Q: The target is a LIM zinc-binding domain-containing protein from Spirochaetales: MKTLVCDVCKRPIQSPLKDRNYFHIEHRDLCEPCKDQLDMSLKPVMRAKHPFNYEWYQRLVMDSIEKAVSKGRF

The starting antibody Fv has a heavy chain (HC) and a light chain (LC), each numbered sequentially: VH: EVQLVQSGAEVKKPGSSVKVSCKASGGSFNDYAISWVRQAPGQGLEWMGAILLSLDLANYAQKFQGRVTITADESTSTAYMELSSLRSEDTAVYYCARGNLYGDVLEYWGQGTLVTVSS VL: NFMLTQPHSVSESPGKTVTISCTRSSGKIDGKRLQWYQQRPGSAPTTVIYEDSKRPSGVPDRFSGSIDSSSNSASLTISGLKTEDEADYYCQSSDSITDIVIFGGGTKLTVL

A model of the two together, with the target as the first chain:
């Protein structure tokens, strides 16, 4: 049985349920704690962006995730 | 209230690296971006990249991708720009600037750091 | 990405009005993403216009910015020219998706 692993913190995700205890974003899987950290870090930048642009948001999300993957944390 | 103080002038040989510091005071360090802009003698302003401090996420101009690294240290309120594989055309004044959260409005500027690359 | 094109130099007499243009090569210039910076010799740049037409505190109201959507260009207008206005002026904008920052080539303003 294959174990799903958070791409950021590298910890296994026990009893995975998509959109409950892990989140699939593009080609990455994030556990809930890492997703919470992503959301918190993005809040101030998103609140300040005017006008909102989905392509901009998607780029920023993925750039943040890839940085965290290489670093092992947000 | 906001002040950006940069490290002193440097003289470097081609092929080496330089790391310029930018110490920010005033305001919350994580609420803004720090951009790096250089200006060769007699030339215009050239944006190199920025770091969005809340995300610890750097964004670079394509020209400098692969040669520049922009980082920050929250504990010292200091941003850094490191440029590697220096050439004579990298001789310039290097500025840090504090921008809004996206880094697209550069409100406060450091005093500039002259980097001279010569044999 | 896009380019911002400015005239290399402009000149005008004290008391007169000068306009410095800035044309964006691709993508629309509007959207409140256009800034103007003044740089006196030997000094760091300072902001004179942000978000197309807004002035920071301390910048005289004789500095004004405007956008012409039909020509995809911006203008910095300086009325009542003073000798202290002699400086280099840069327009600057950013890509709305990538946040990449682009400066114009700069315009040397001479006050005769």
């Amino acid at each position: 049985m294959k174990t799903l692993v958070c791409d950021v913190c590298k910890r296994p995700i026990q009893s995975p349920l998509k959109d409950r205890n892990y989140f699939h974003i593009e080609h990455r899987d994030l556990c809930e704690p890492c997703k919470d950290q992503l959301d918190m870090s993005l809040k101030p930048v998103m609140r300040a962006k005017h006008p909102f642009n989905y392509e901009w948001y998607q780029r920023l999300v993925m750039d943040s995730i890839e940085k965290a993957v290489s670093k092992g944390r947000f | 209230e906001v002040q950006l103080v940069q490290s002193g002038a440097e003289v470097k040989k081609p092929g080496s690296s330089v790391k310029v510091s930018c110490k920010a005071s005033g305001g919350s360090f994580n609420d803004y971006a720090i951009s790096w802009v250089r200006q060769a003698p007699g030339q215009g302003l050239e944006w190199m990249g920025a770091i969005l401090l809340s995300l610890d996420l750097a964004n670079y101009a394509q020209k400098f991708q692969g040669r520049v690294t922009i980082t920050a240290d929250e504990s010292t309120s200091t941003a850094y720009m490191e440029l590697s594989s220096l050439r004579s055309e990298d001789t310039a004044v290097y500025y840090c600037a504090r921008g809004n959260l996206y880094g697209d409005v550069l409100e406060y500027w450091g005093q500039g750091t002259l980097v001279t690359v010569s044999s | 990405n896009f380019m911002l094109t400015q005239p290399h130099s402009v000149s005008e007499s004290p008391g007169k009005t000068v306009t410095i243009s800035c044309t964006r090569s691709s993508g629309k210039i509007d959207g409140k993403r256009l800034q103007w910076y003044q740089q006196r010799p030997g000094s760091a740049p300072t902001t004179v216009i942000y978000e197309d037409s807004k002035r920071p505190s301390g910048v005289p109201d004789r500095f004004s910015g405007s956008i012409d959507s039909s020509s995809n260009s911006a203008s910095l207008t300086i009325s009542g020219l003073k000798t202290e206005d002699e400086a280099d002026y840069y327009c600057q904008s950013s890509d709305s998706i990538t946040d990449i920052v682009i400066f114009g080539g700069g315009t040397k303003l001479t006050v005769l």

A: All structures and binding outcomes here are predictions from modeled complexes, not measurements.

Q: What does HC aspartate 56 to tyrosine do in CDR-H2?

A: It ranks far lower. HC Asp56 forms salt bridges with target Lys67 and Lys71, and its backbone hydrogen-bonds to Lys67. The variant cannot be placed reliably, but losing the negative charge beside these lysines is a likely cause.

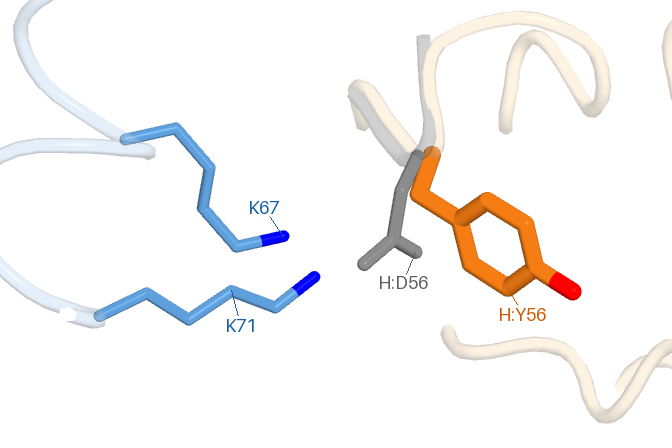
HC aspartate 56 to tyrosine, overlaid on the parent pose, with the old side chain gray, the new one orange, and target Lys67 and Lys71 blue. Each close-up shows one of several predicted models, with close polar atoms joined by dashes; only those that persist from model to model count as bonds in the text.

Q: What about HC aspartate 56 to tryptophan, HC tyrosine 102 to tryptophan, LC serine 96 to tryptophan and LC threonine 98 to tyrosine together?

A: By the model, binding is far less likely, and the new contacts are uncertain. The acid facing the target lysines disappears while CDR-H3 and CDR-L3 gain bulk. Either could hurt, and this step cannot separate them.

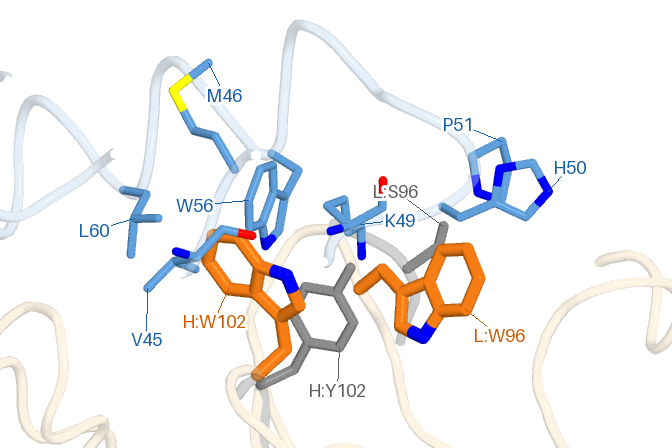
HC tyrosine 102 to tryptophan and LC serine 96 to tryptophan, overlaid near target Val45, Lys49, Pro51 and Trp56.

Q: And HC tyrosine 102 to tryptophan alone, in CDR-H3?

A: That ranks lower. HC Tyr102 rests against target Val45, Ala48, Lys49 and Trp56, and hydrogen-bonds to the backbone of Ala48, Lys49 and His50. The variant has no dependable placement; perhaps the larger ring, lacking a hydroxyl, fits poorly here.

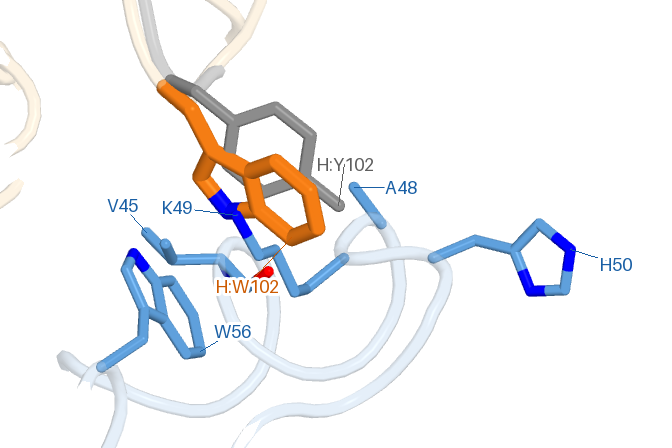
HC tyrosine 102 to tryptophan, overlaid near target Val45, Ala48, Lys49, His50 and Trp56.

Q: How does LC threonine 98 to isoleucine fare in CDR-L3?

A: It falls far down the ranking, with no clear binding arrangement. LC Thr98 only grazes target Arg59, so its contacts do not explain the drop.

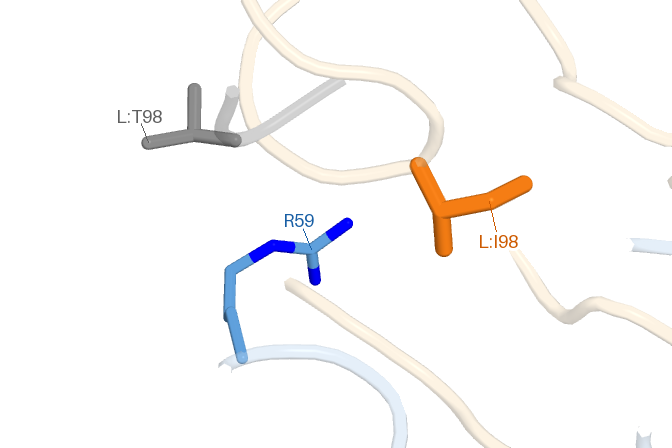
LC threonine 98 to isoleucine, overlaid near target Arg59.

Q: In CDR-L1, what about LC arginine 33 to asparagine?

A: The ranking is about the same. Neither residue touches the target consistently, although HC Tyr102 loses contact with target Trp56. The substitution is not kept.

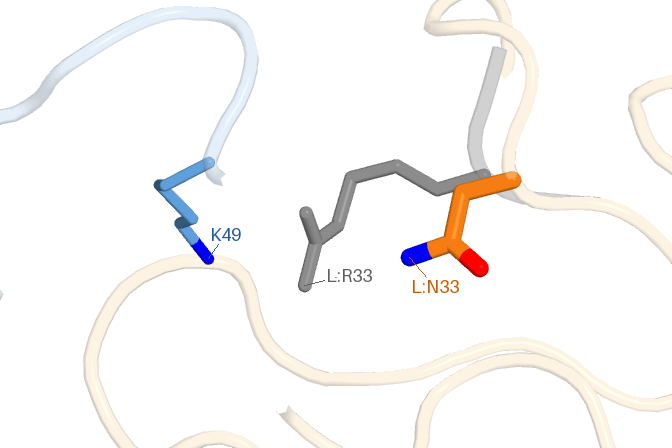
LC arginine 33 to asparagine, shown with target Lys49.

Q: What follows from LC serine 96 to aspartate in CDR-L3?

A: Predicted binding is about as likely, and serine stays. Both residues brush target Asn53 and Trp56, and aspartate also grazes Lys49 without forming a salt bridge. HC Tyr102 again loses target Trp56.

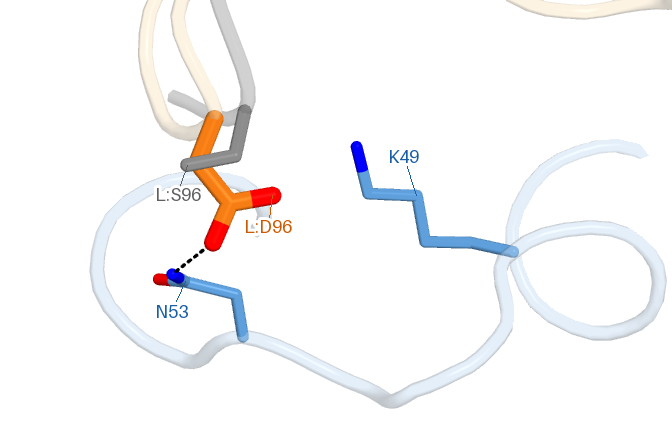
LC serine 96 to aspartate beside target Lys49 and Asn53.

Q: Suppose LC serine 96 to aspartate comes with HC phenylalanine 29 to serine, HC alanine 58 to threonine and LC arginine 33 to serine?

A: This combination ranks lower, and its placement is uncertain. LC Asp96 is tolerated alone, and the other positions have no stable target contact in the parent sequence, so the contacts leave the result unexplained.

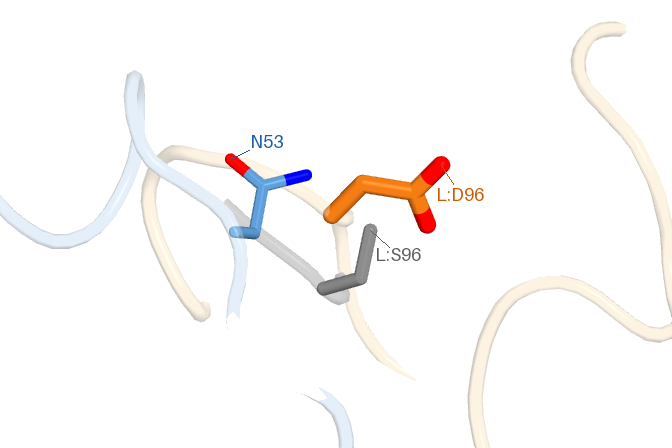
LC serine 96 to aspartate near target Asn53.

Q: What does HC tyrosine 102 to aspartate do?

A: It ranks higher and becomes the parent sequence. HC Asp102 still lies against target Ala48 and Lys49 and hydrogen-bonds to the His50 backbone, but gives up tyrosine's other contacts. Elsewhere, HC Leu52 meets target Val45, HC Ser54 hydrogen-bonds to the target Ser41 backbone, and LC Ile97 reaches target Asn53. A smaller side chain may let the neighboring loops settle closer.

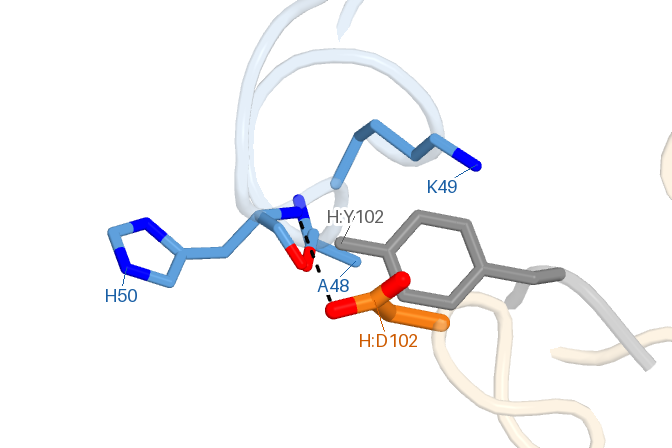
HC tyrosine 102 to aspartate by target Ala48, Lys49 and His50, with the old binder overlaid on the new pose.

Q: How about HC aspartate 102 to threonine, LC arginine 33 to tryptophan, LC serine 96 to isoleucine and LC isoleucine 97 to valine?

A: The rank holds roughly level, and none is kept. LC Trp33 contacts target His50, replacing an arginine near the like-charged Lys49, though LC Lys32 now approaches that lysine. LC Ile96 adds packing with target Pro51 and Asn53. However, LC Val97 loses target Asn53, HC Thr102 loses the bond to target His50, and the recent gains at HC Leu52 and Ser54 vanish. These effects plausibly cancel.

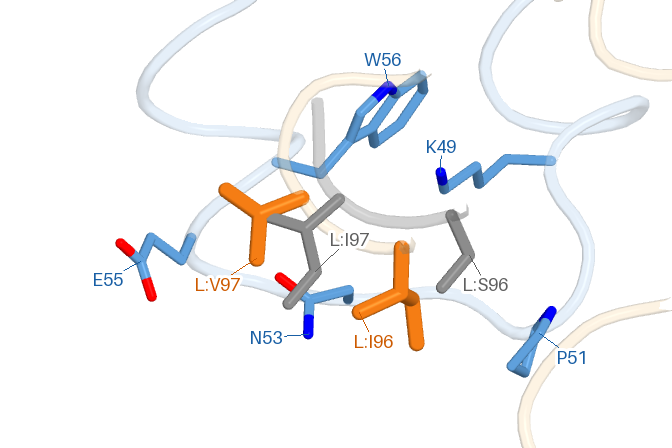
LC isoleucine 97 to valine and LC serine 96 to isoleucine among target Lys49, Pro51, Asn53 and Glu55.

Q: And HC leucine 101 to proline, in CDR-H3?

A: It ranks about equally, so leucine stays. Proline covers the same nonpolar patch of target Pro44, Val45 and Ala48. HC Asp102 loses target Lys49 and His50, and LC Ile97 loses target Asn53, at no evident net cost.

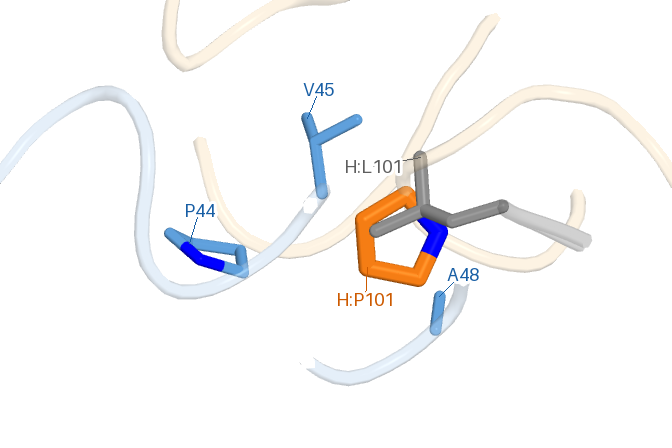
HC leucine 101 to proline against target Pro44, Val45 and Ala48.

Q: What happens with HC leucine 55 to glutamine, HC aspartate 102 to tryptophan, LC arginine 33 to lysine and LC aspartate 99 to tryptophan?

A: The model finds binding far less likely and gives no trustworthy arrangement. HC Leu55, which sits against target Ser41, Leu42 and Leu60, turns polar. LC Asp99, which forms salt bridges with target Lys49 and Arg59, loses its charge, and bulk returns to HC position 102. Any of these could contribute.

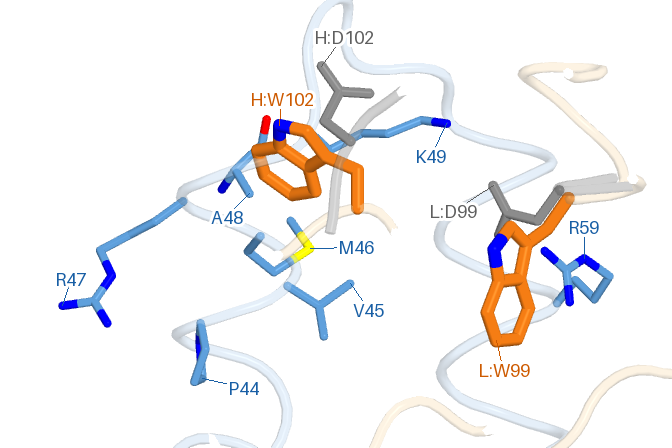
HC aspartate 102 to tryptophan and LC aspartate 99 to tryptophan, overlaid near target Val45, Ala48, Lys49 and Arg59.

Q: What about HC leucine 55 to valine, HC leucine 101 to proline, LC lysine 32 to tyrosine and LC isoleucine 97 to valine?

A: Together they rank higher, and all enter the parent sequence. HC Val55 trades target Leu60 for Val45, which HC Pro101 no longer touches. LC Tyr32 leans on target Pro51, a good partner for an aromatic ring, where lysine has no lasting contact. LC Val97 keeps target Asn53 and Arg59 but releases Glu55.

Nearby, LC Arg33 leaves target Lys49 and hydrogen-bonds to the Ala48 backbone, LC Ser96 gains target Pro51, and HC Asp102 loses target Lys49 and His50. The new packing and reduced repulsion may both help, but no single substitution can take the credit.

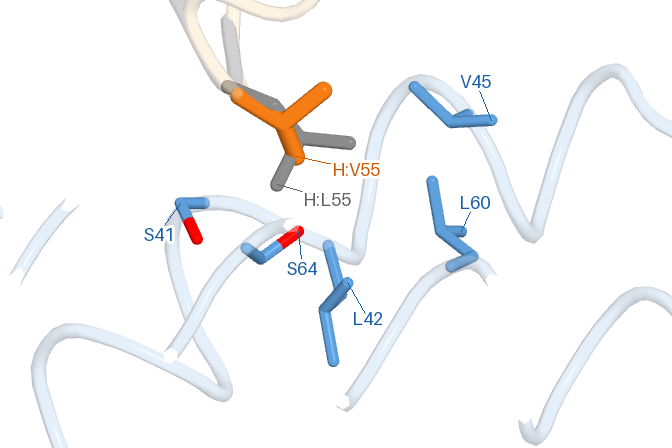
HC leucine 55 to valine among target Ser41, Leu42, Val45 and Leu60.

Q: How does LC arginine 33 to asparagine fare on this parent sequence?

A: Here it ranks far lower. The bond to the target Ala48 backbone is lost, and the shorter asparagine holds no contact. The same substitution is neutral in the starting design, probably because arginine makes no such bond there.

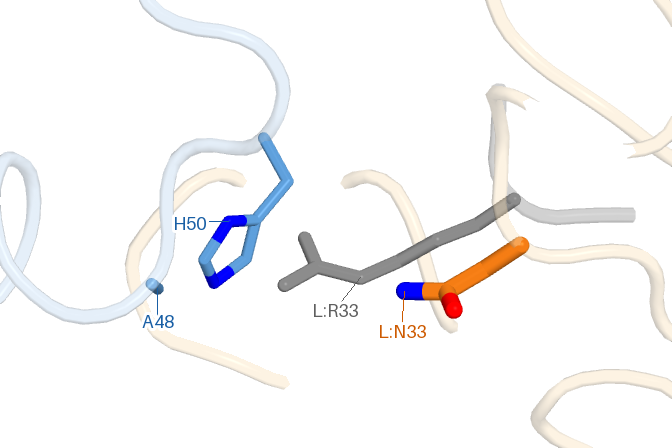
LC arginine 33 to asparagine near target Ala48 and His50.

Q: What does HC asparagine 100 to leucine do in CDR-H3?

A: Binding becomes more likely, by the model, and leucine is carried forward. Asparagine has no regular target contact, and leucine only skims target Ala48. LC Arg33 gains packing with target His50, while HC Leu52 loses target Val45. The benefit may be indirect, through loop shape, but the contacts do not settle it.

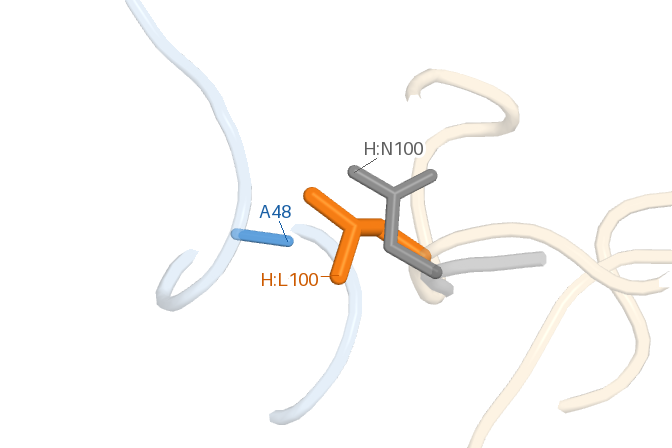
HC asparagine 100 to leucine beside target Ala48.

Q: And HC aspartate 56 to threonine, HC proline 101 to tryptophan, HC aspartate 102 to leucine and LC arginine 33 to serine?

A: That step ranks far lower, with no reliable placement. It removes both the acid facing target Lys67 and Lys71 and the arginine bonded to target Ala48, each costly to replace alone. The extra CDR-H3 bulk cannot be judged separately.

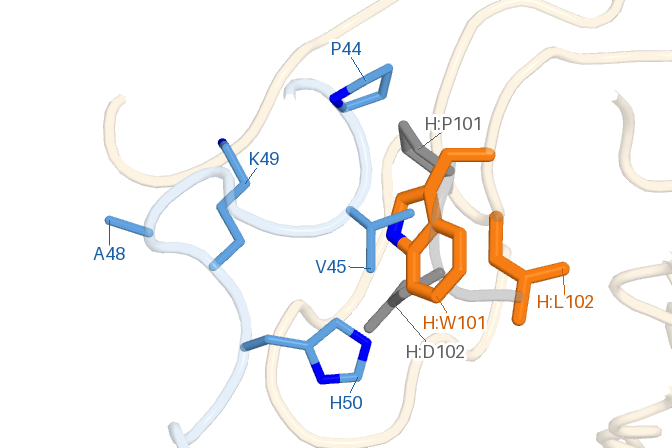
HC proline 101 to tryptophan and HC aspartate 102 to leucine near target Pro44, Val45, Ala48 and Lys49.

Q: What comes of HC asparagine 30 to serine, HC aspartate 56 to leucine, LC serine 96 to glycine and LC aspartate 99 to tyrosine?

A: This variant is predicted to be far less likely to bind. HC Leu56 keeps its backbone bond to target Lys67, and LC Tyr99 still hydrogen-bonds to target Trp56, but the salt bridges to Lys67, Lys71 and Lys49 are gone. LC Gly96 loses the bond to target Lys49 and the packing with Pro51, while HC position 30 stays disengaged. The lost charges are a likely cause, though not isolated here.

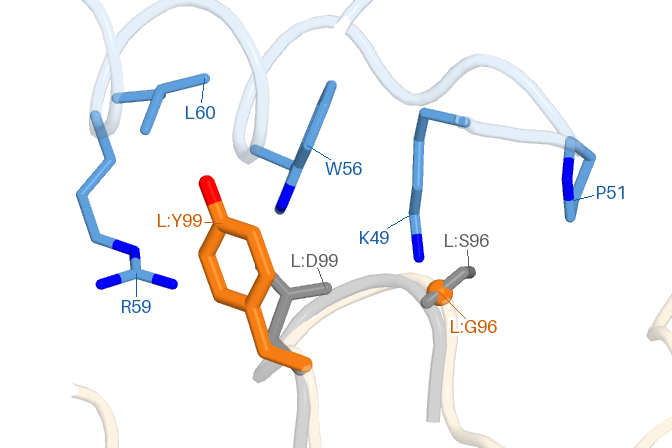
LC aspartate 99 to tyrosine and LC serine 96 to glycine among target Lys49, Pro51, Trp56 and Arg59.

Q: What about LC serine 96 to aspartate on the current parent sequence?

A: Its rank is essentially unchanged, so serine remains. Aspartate preserves the contacts with target Lys49 and Pro51 and adds packing and a hydrogen bond with Asn53. The cost of stripping water from the charge may offset that gain.

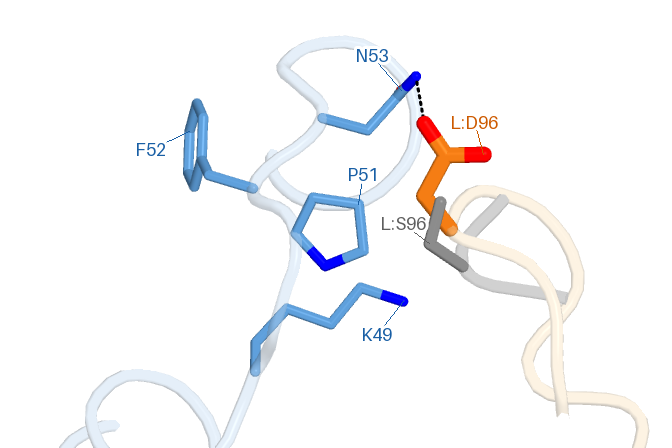
LC serine 96 to aspartate by target Lys49, Pro51, Phe52 and Asn53.

Q: Which design ranks highest overall?

A: It carries HC Val55, Leu100, Pro101 and Asp102 with LC Tyr32 and Val97, ranks far above the start, and has a confidently predicted interface: VH: EVQLVQSGAEVKKPGSSVKVSCKASGGSFNDYAISWVRQAPGQGLEWMGAILLSVDLANYAQKFQGRVTITADESTSTAYMELSSLRSEDTAVYYCARGLPDGDVLEYWGQGTLVTVSS VL: NFMLTQPHSVSESPGKTVTISCTRSSGKIDGYRLQWYQQRPGSAPTTVIYEDSKRPSGVPDRFSGSIDSSSNSASLTISGLKTEDEADYYCQSSDSVTDIVIFGGGTKLTVL

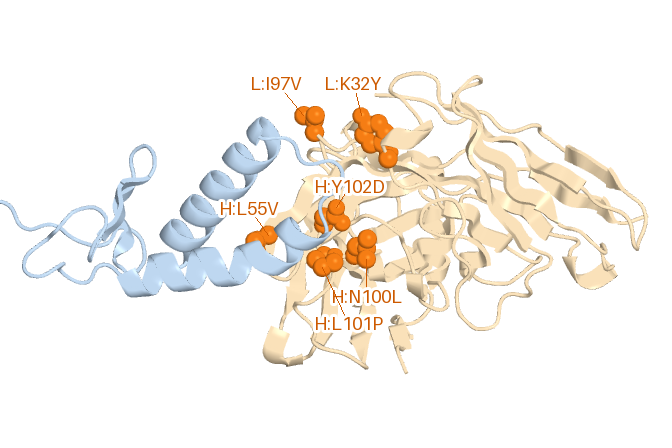
The final complex, with the target pale blue, the binder pale orange and the side chains that differ from the start as orange spheres.

Q: What does this target want from a binder?

A: The predictions favor acids facing its lysines: HC Asp56 for target Lys67 and Lys71 and, on evidence from combined substitutions only, LC Asp99 for target Lys49. They favor compact nonpolar residues at HC 55 and 101 along the target helix from Ser41 to Ala48, with a small polar residue at HC 102 and leucine at HC 100. HC Ser54 and Leu57 also carry contacts, though neither is varied.

Around target Ala48 to Asn53, the favored arrangement has LC Tyr32 against Pro51, LC Arg33 reaching the target backbone, and LC Ser96 and Val97 alongside. The predictions argue against removing either lysine-facing acid, placing tryptophan at HC 102 or isoleucine at LC 98, and shortening LC Arg33 once it bonds to the target.